Q: What is the target, and where is the site?

A: It is an exopolyphosphatase from an unclassified bacterium. The site is mostly helices and adjoining loops, with charged side chains among nonpolar ones.

Q: The target sequence is: MGDKRMEGVFRLMRRYDGEEAHSRHVCKLALELFDQLQALHGLSALERQWLEAAALLHDIGWSQAGQAHHKASLRLILHERLPGWSDEEALIIANIARYHRKSAPRSKHRHFARLSSKRRESVICLAALLRLADGLDRLHDGRVKRITCTPANAHVRIRLAAGRDPSPALAGLEKKKELFEEHYQRKLVLDAAPA

The starting antibody Fv is: VH: DVQLVESGGGLVQPGGSRKLSCSASGFSLGGYNMHWVRQAPEKGLEWVAYIRVIDGEKYYADTVKGRFTISRDDPKNTLFLQMTSLRSEDTAMYYCVRLQPFPLRGDIGFWGQGTTLTVSS VL: DIVMTQATSSVPVTPGESVSISCRSSKSVLYKGVFNFLYWFLQRPGQSPQLLIYRAEDRQSGVPDRFSGSGSGTAFTLTISRLEAEDVGVYYCMQTNKVPYTFGAGTKLELK

Structure prediction before any mutation:
Amino acid sequence: MGDKRMEGVFRLMRRYDGEEAHSRHVCKLALELFDQLQALHGLSALERQWLEAAALLHDIGWSQAGQAHHKASLRLILHERLPGWSDEEALIIANIARYHRKSAPRSKHRHFARLSSKRRESVICLAALLRLADGLDRLHDGRVKRITCTPANAHVRIRLAAGRDPSPALAGLEKKKELFEEHYQRKLVLDAAPA
Amino acid sequence: DVQLVESGGGLVQPGGSRKLSCSASGFSLGGYNMHWVRQAPEKGLEWVAYIRVIDGEKYYADTVKGRFTISRDDPKNTLFLQMTSLRSEDTAMYYCVRLQPFPLRGDIGFWGQGTTLTVSS
Amino acid sequence: DIVMTQATSSVPVTPGESVSISCRSSKSVLYKGVFNFLYWFLQRPGQSPQLLIYRAEDRQSGVPDRFSGSGSGTAFTLTISRLEAEDVGVYYCMQTNKVPYTFGAGTKLELK
Repeated sequence: MGDKRMEGVFRLMRRYDGEEAHSRHVCKLALELFDQLQALHGLSALERQWLEAAALLHDIGWSQAGQAHHKASLRLILHERLPGWSDEEALIIANIARYHRKSAPRSKHRHFARLSSKRRESVICLAALLRLADGLDRLHDGRVKRITCTPANAHVRIRLAAGRDPSPALAGLEKKKELFEEHYQRKLVLDAAPA
Repeated sequence: DVQLVESGGGLVQPGGSRKLSCSASGFSLGGYNMHWVRQAPEKGLEWVAYIRVIDGEKYYADTVKGRFTISRDDPKNTLFLQMTSLRSEDTAMYYCVRLQPFPLRGDIGFWGQGTTLTVSS
Repeated sequence: DIVMTQATSSVPVTPGESVSISCRSSKSVLYKGVFNFLYWFLQRPGQSPQLLIYRAEDRQSGVPDRFSGSGSGTAFTLTISRLEAEDVGVYYCMQTNKVPYTFGAGTKLELK
């Protein structure tokens, strides 16, 4: 079941996304964050699939006219009706993709307002990780190969394994960390030292 | 198991000082938003103060601001409420409360059993 | 300050019935436009308060499903279906949207 419904996600990505390598790499980094921060979020394999789908689809909105690709990504996900995903799941995935950048989720945002309190929690937890992953690949060159997270009571330490100068990735992460820090209630500490 | 045990109450004269303690077990106190809440005899609940986990910022109810100081000792896993210039209206059961904004760190709210402060001449 | 109002101070109840308790806030408790930071607590006679509901509609683990919360913005309801004798006590709502955090005055459920 999971394999078949992910086929629809890949088809949608390939149809609209001009930078598949970036989207796949962001997906990889987002899932690394998810897996290593399991003790903090406690989310299931289902939420992991929502993050995976949202990461692969987060940039498809660039195919649409206009400046707000993240909002266009949401509209495309909802319009295209992903086979094998429930309407609620499609709404969740669309919201995670929508909130990978710019303003934090808000109840005045029409499609976010349709979610229950528990689903808003899931969207924010996952969007926070997607934002970090997107920031790490801000130059779209795949320079960050792996991440290592070390969670503690008041902070999460992140170390990057990069093929070249990690400074742009560190800056991208710093720019994208606010949603994570607020929701996970921990400061993000960036370890600039070589691995 | 999460436990919160308050101590340090008792009888104090108006204008006096007292330091309440709350010993936490079953979790590391420095990872959580920690509050004091009080209840005057036969009255409702009144929020007093909290320490915010992410940055250690402290917030107080207007009724106690300038007189009470919340603090914690993370190595000893203990929360404190230092009270000065006590008044008769400060007479209450004082509760230590773990109250989180999000469920990511487990259950949202736990209360201690309370310690009674009586301010009387 | 956000004033929390529980208009009813006492409700006589019979086990088995459905009961609703109201709470209103003077300003929205919708934290940063995302969550209603509204809590429901029960204080049974001689005991510390316990959390029942957070974010207006979410039950803390171990709370029976006969307790449900609803509402948004400034108007909230706690509903107890199939009330049990052990559900008597004082019910408080509380907001944590804005400092200072504030409680309602409480609604006492007592056996008829």

How should I read the residues and outcomes?

A: H: and L: mark the antibody's heavy and light chains, and target residues have no prefix. Numbering is sequential along each chain. Every structure and binding outcome here is computed, not measured.

Q: Is H:G31N/H:L104R/L:R55H a gain or a loss against the starting design?

A: Seemingly a large loss in predicted binding, with no reliable pose. At the start, H:G31 grazes N153, H:L104 rests against H41 and Y184, and L:R55 hydrogen-bonds to S117 and salt-bridges E121. Arginine brings charge to a nonpolar contact, while histidine is shorter than arginine and mostly neutral. Either could hurt.

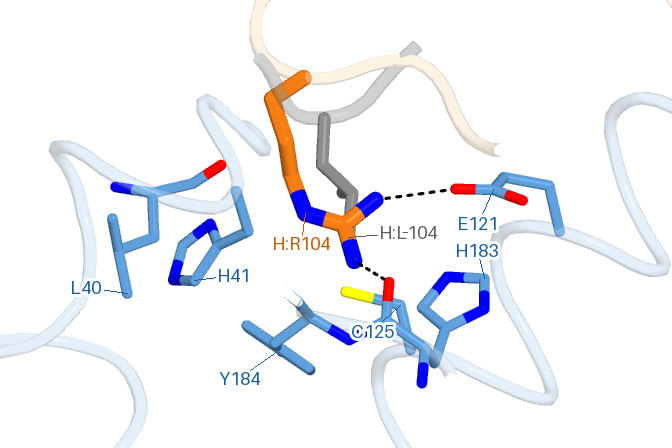
H:L104R near H41 and Y184, with the old side chain gray, the new one orange and target residues blue. The close-ups each come from a single predicted structure, whose polar contacts are dashed; the text follows the consensus of the predictions, so the two can differ.

Q: Does H:S28P/L:R55N reduce affinity?

A: Yes, predicted affinity falls sharply, and the placement becomes uncertain. Proline lacks the hydroxyl of H:S28, which hydrogen-bonds to N153. Asparagine at L:55 has no charge to pair with E121.

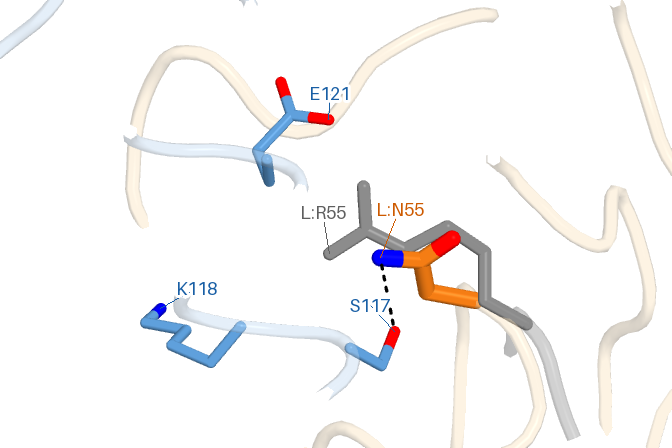
L:R55N with S117, K118 and E121.

Q: Is H:F102Q/L:Y54H/L:R55Y a downgrade?

A: Yes, a severe predicted downgrade, without a dependable pose. H:F102 lies against H183, and glutamine gives up its aromatic ring. L:Y54 only brushes K118. Tyrosine at L:55 cannot make the E121 salt bridge, a recurring suspect, though the starting design's arginine never changes alone.

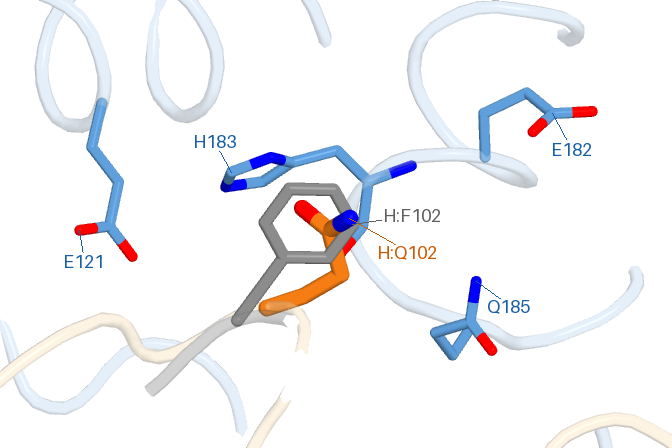
H:F102Q with E121, H183 and Q185.

Q: Is L:V34Y/L:D58N a gain or a loss?

A: Seemingly a heavy loss, as the prediction finds no convincing fit. L:V34 touches F112 and makes a backbone hydrogen bond to R120, and tyrosine may be too bulky there. L:D58 hydrogen-bonds to S117 and lies against K118, where its negative charge may help.

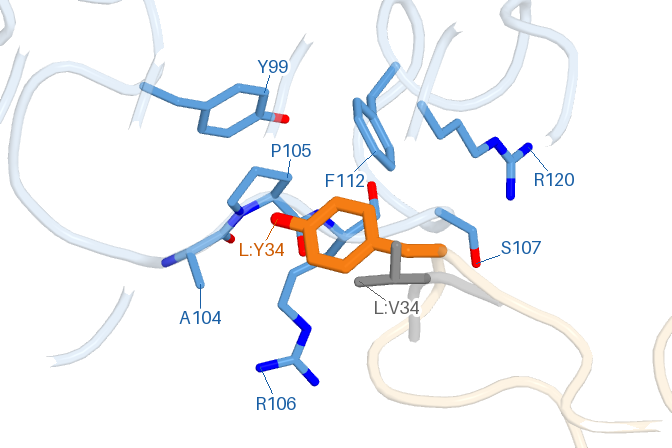
L:V34Y laid onto the earlier design's pose, near F112 and R120.

Q: Does L:V34I/L:R59L reduce affinity?

A: No, it raises predicted affinity and becomes the best design so far. L:I34 keeps the F112 contact and R120 bond while reaching I124, so its extra carbon plausibly fills nonpolar space. Position L:59 has no lasting target contact either way. Elsewhere, H:F102 gains contact with Q185 and H:R105 with H41.

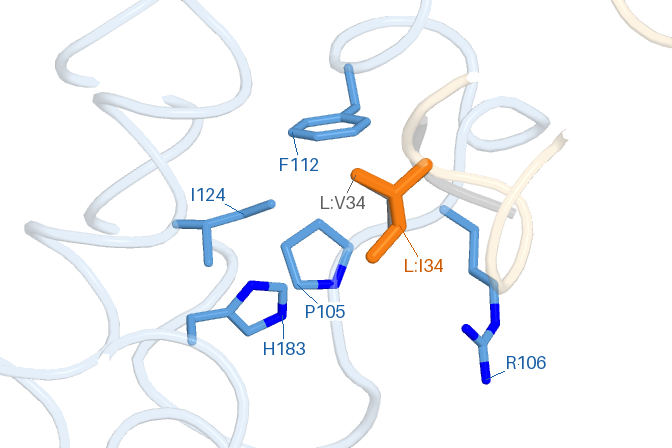
L:V34I with F112 and I124.

Q: Is H:I54T/H:L104Y/L:R55S/L:E57A a downgrade from the best design so far?

A: Yes, a steep predicted one, with no trustworthy pose. H:I54 lies along Q185, R186 and K187, and threonine offers less nonpolar surface. Tyrosine may crowd the place H:L104 fills by H41, C125 and Y184. The light-chain mutations give up the E121 salt bridge and L:E57's hydrogen bond to the S117 backbone.

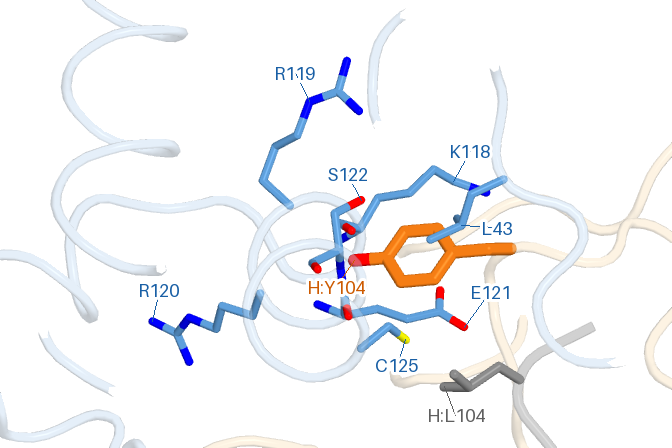
H:L104Y laid onto the earlier design's pose, near E121 and C125.

Q: Is H:I54P/L:F35W a gain or a loss?

A: Seemingly a loss in predicted binding. H:P54 keeps isoleucine's partners and adds A154. L:W35 retains R120, E121 and I124, touches S117 and H183, and hydrogen-bonds to the S117 backbone. These added contacts do not explain the decline, though proline might strain its loop.

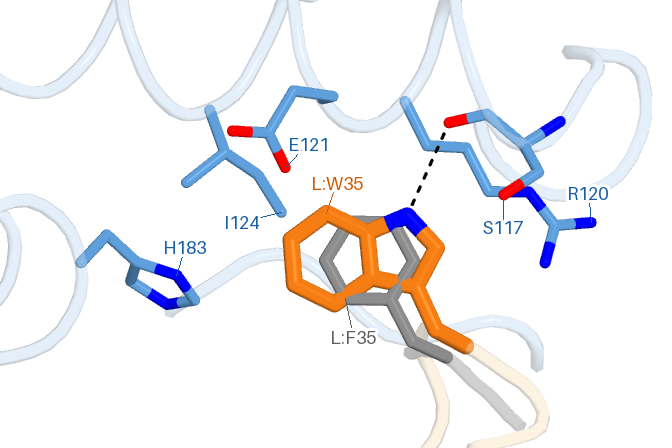
L:F35W with S117, R120, I124 and H183.

Q: Does H:Q100E/H:G106W/L:G33D reduce affinity?

A: No, predicted affinity stays about the same, so the variant is not kept. L:D33 preserves glycine's backbone bonding to S107 and adds a salt bridge to R106. H:W106 reaches L40, where glycine had no stable contact, but H:R105 loses H41, perhaps offsetting the gains. Position H:100 has no steady partner before or after.

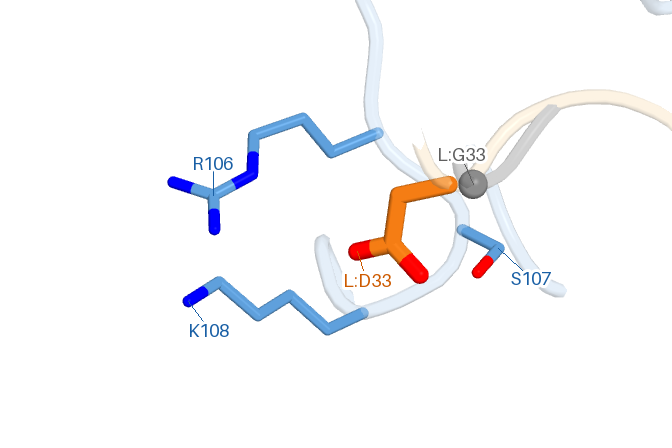
L:G33D with R106, S107 and K108.

Q: Is H:E57K/H:P101R/H:G106W/L:G33D a downgrade?

A: No, it is a predicted upgrade and now the best design so far. L:D33 again pairs with R106, also nestling against it, while H:W106 just skims A39. Neither H:57 nor H:101 holds a target contact before or after. Since the two shared mutations bring no net gain in the previous variant, the others may matter indirectly, through charge or loop shape.

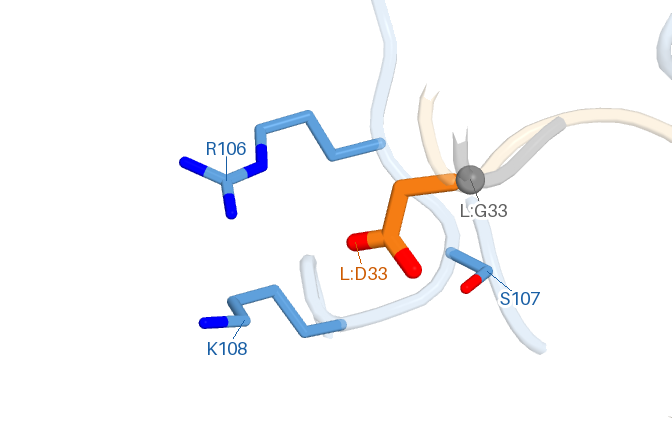
L:G33D beside R106, S107 and K108.

Q: Is H:G30N/H:I54L a gain or a loss?

A: Seemingly neither; the prediction is a wash, and the best design so far stands. H:N30 grazes A154 as well as N153. H:L54 keeps Q185, R186 and K187 but loses E181, suggesting that a similar nonpolar side chain serves about equally well. H:F102 picks up E182, and L:D33 sits closer against S107.

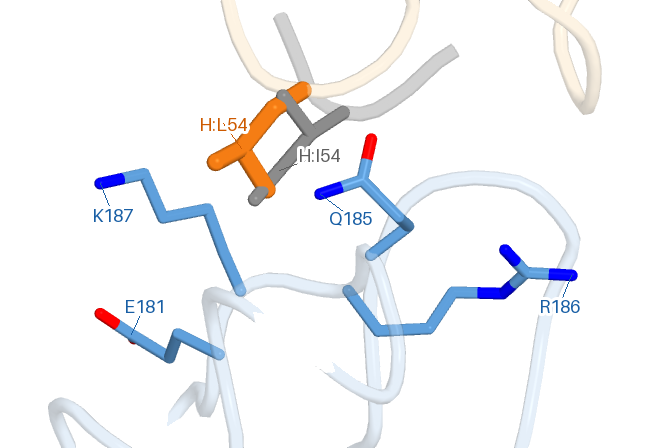
H:I54L with E181, Q185, R186 and K187.

Q: Does H:F102N/L:I34M reduce affinity?

A: Yes, the predicted drop is large. H:N102 still touches H183 but loses Q185. L:M34 keeps I124 but loses F112 and the backbone bond to R120, and L:R55 no longer hydrogen-bonds to S117. Flexible methionine may fit less snugly than compact, branched isoleucine, though the missing ring at H:102 could matter as much.

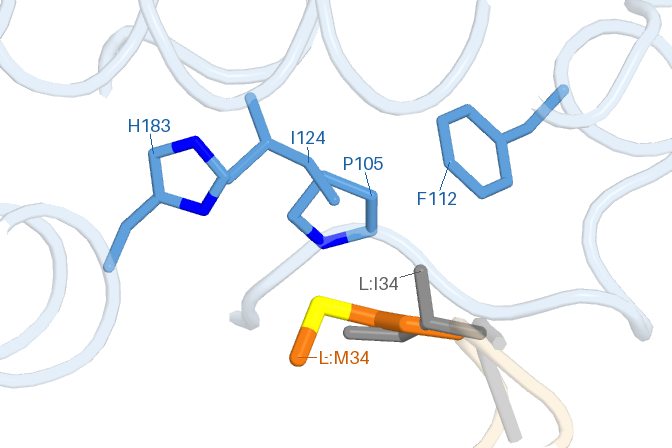
L:I34M with F112 and I124.

Q: Is H:S28T/H:Q100E/H:D107R a downgrade?

A: No, a predicted upgrade, carried forward as the best design so far. H:T28 merely brushes N153, losing serine's hydrogen bond, and H:100 and H:107 have no sustained target contact either way. The gains appear nearby: H:L104 makes a backbone hydrogen bond to E121, H:R105 bonds backbone to backbone with H41, and H:W106 settles against H41. The altered charges may reposition this heavy-chain loop, CDR-H3.

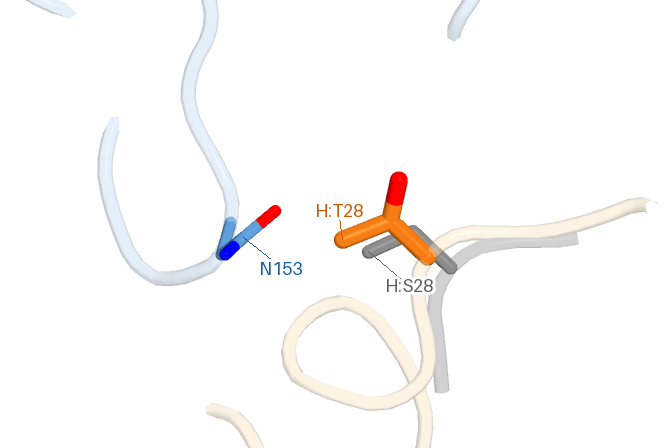
H:S28T with N153.

Q: Is H:T28S/H:G31N/L:K32V/L:R55K a gain or a loss?

A: Seemingly a major loss, with no credible predicted pose. H:T28S restores the starting residue. Asparagine may disturb H:G31's backbone bond to R186, and valine removes L:K32's salt bridge with E182. Lysine preserves the charge at L:55 but may not engage S117 and E121 together as arginine does.

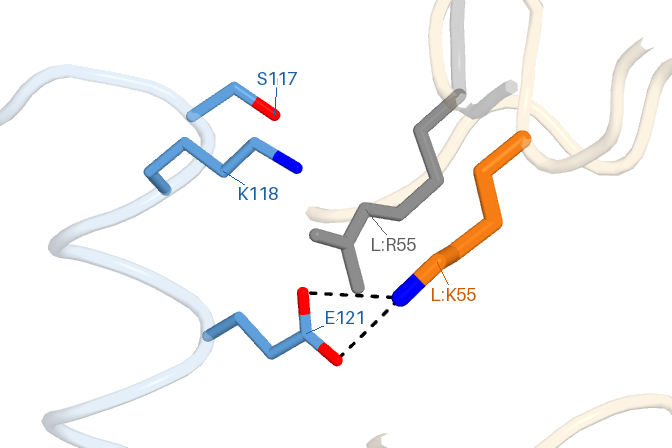
L:R55K with S117, K118 and E121.

Q: Does H:I54K/H:F102L/L:Y31W reduce affinity?

A: Yes, predicted affinity is lower. H:K54 keeps only K187, perhaps disfavoring that positive neighborhood. H:L102 retains H183 but trades Q185 for E121. L:W31 touches E182 and H183 but loses tyrosine's hydrogen bond to E182. H:R105 also loses its H41 backbone bond and E121 salt bridge, which new contact between H:L104 and E121 apparently cannot offset.

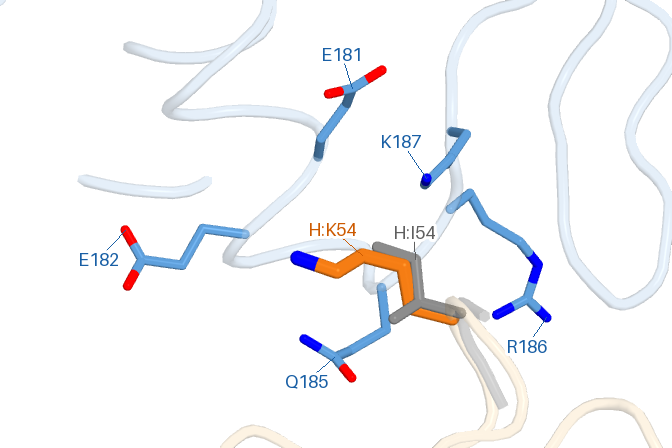
H:I54K with Q185, R186 and K187.

Q: Is H:G30N/H:I54E/H:R105H/L:K32G a downgrade?

A: Yes, a drastic predicted downgrade, leaving the pose unresolved. H:R105 salt-bridges E47 and E121, hydrogen-bonds to S122 and lies against G42 and L43, a network histidine is unlikely to span. Glycine at L:32 forfeits the E182 salt bridge, and H:54 loses its nonpolar side chain. H:G30N, beside N153, is less suspect because it also appears in a neutral variant.

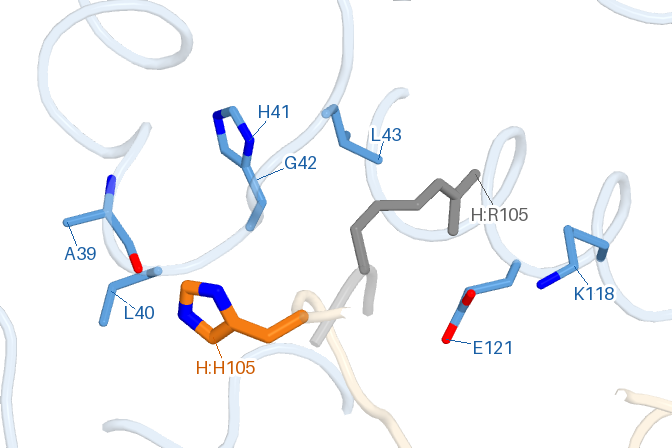
H:R105H laid onto the earlier design's pose, near H41, L43 and E121.

Q: Which design comes out best?

A: The one carrying H:S28T/H:E57K/H:Q100E/H:P101R/H:G106W/H:D107R/L:G33D/L:V34I/L:R59L. Its predicted binding is far better than the start's, and its modelled interface is confident.

Its sequence is: VH: DVQLVESGGGLVQPGGSRKLSCSASGFTLGGYNMHWVRQAPEKGLEWVAYIRVIDGKKYYADTVKGRFTISRDDPKNTLFLQMTSLRSEDTAMYYCVRLERFPLRWRIGFWGQGTTLTVSS VL: DIVMTQATSSVPVTPGESVSISCRSSKSVLYKDIFNFLYWFLQRPGQSPQLLIYRAEDLQSGVPDRFSGSGSGTAFTLTISRLEAEDVGVYYCMQTNKVPYTFGAGTKLELK

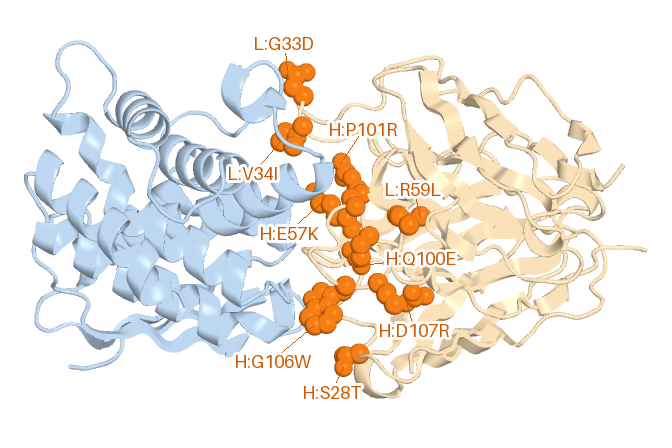
The final complex, with the target pale blue, the binder pale orange and side chains that differ from the start as orange spheres.

Q: What does this target want from a binder?

A: The predictions favor long positive side chains facing its glutamates: L:R55 at E121, H:R105 at E47 and E121, and L:K32 at E182. They favor hydrogen-bonding partners too, with L:Y31 at E182 and L:E57 and L:D58 at S117. L:D33 complements R106, though it has no demonstrated benefit alone.

Nonpolar contacts call for a close fit: branched L:I34 by F112 and I124, L:F35 along R120, E121 and I124, H:L104 by H41, C125 and Y184, and aromatic H:F102 at H183. H:W106 covers L40 through G42, and isoleucine or leucine suits H:54.

The predictions discourage replacing L:R55, even with lysine, putting tyrosine or methionine at L:34, or making H:54 or H:102 polar. Every variant combines mutations, so these preferences are inferences, and extra contacts alone do not ensure better predicted binding.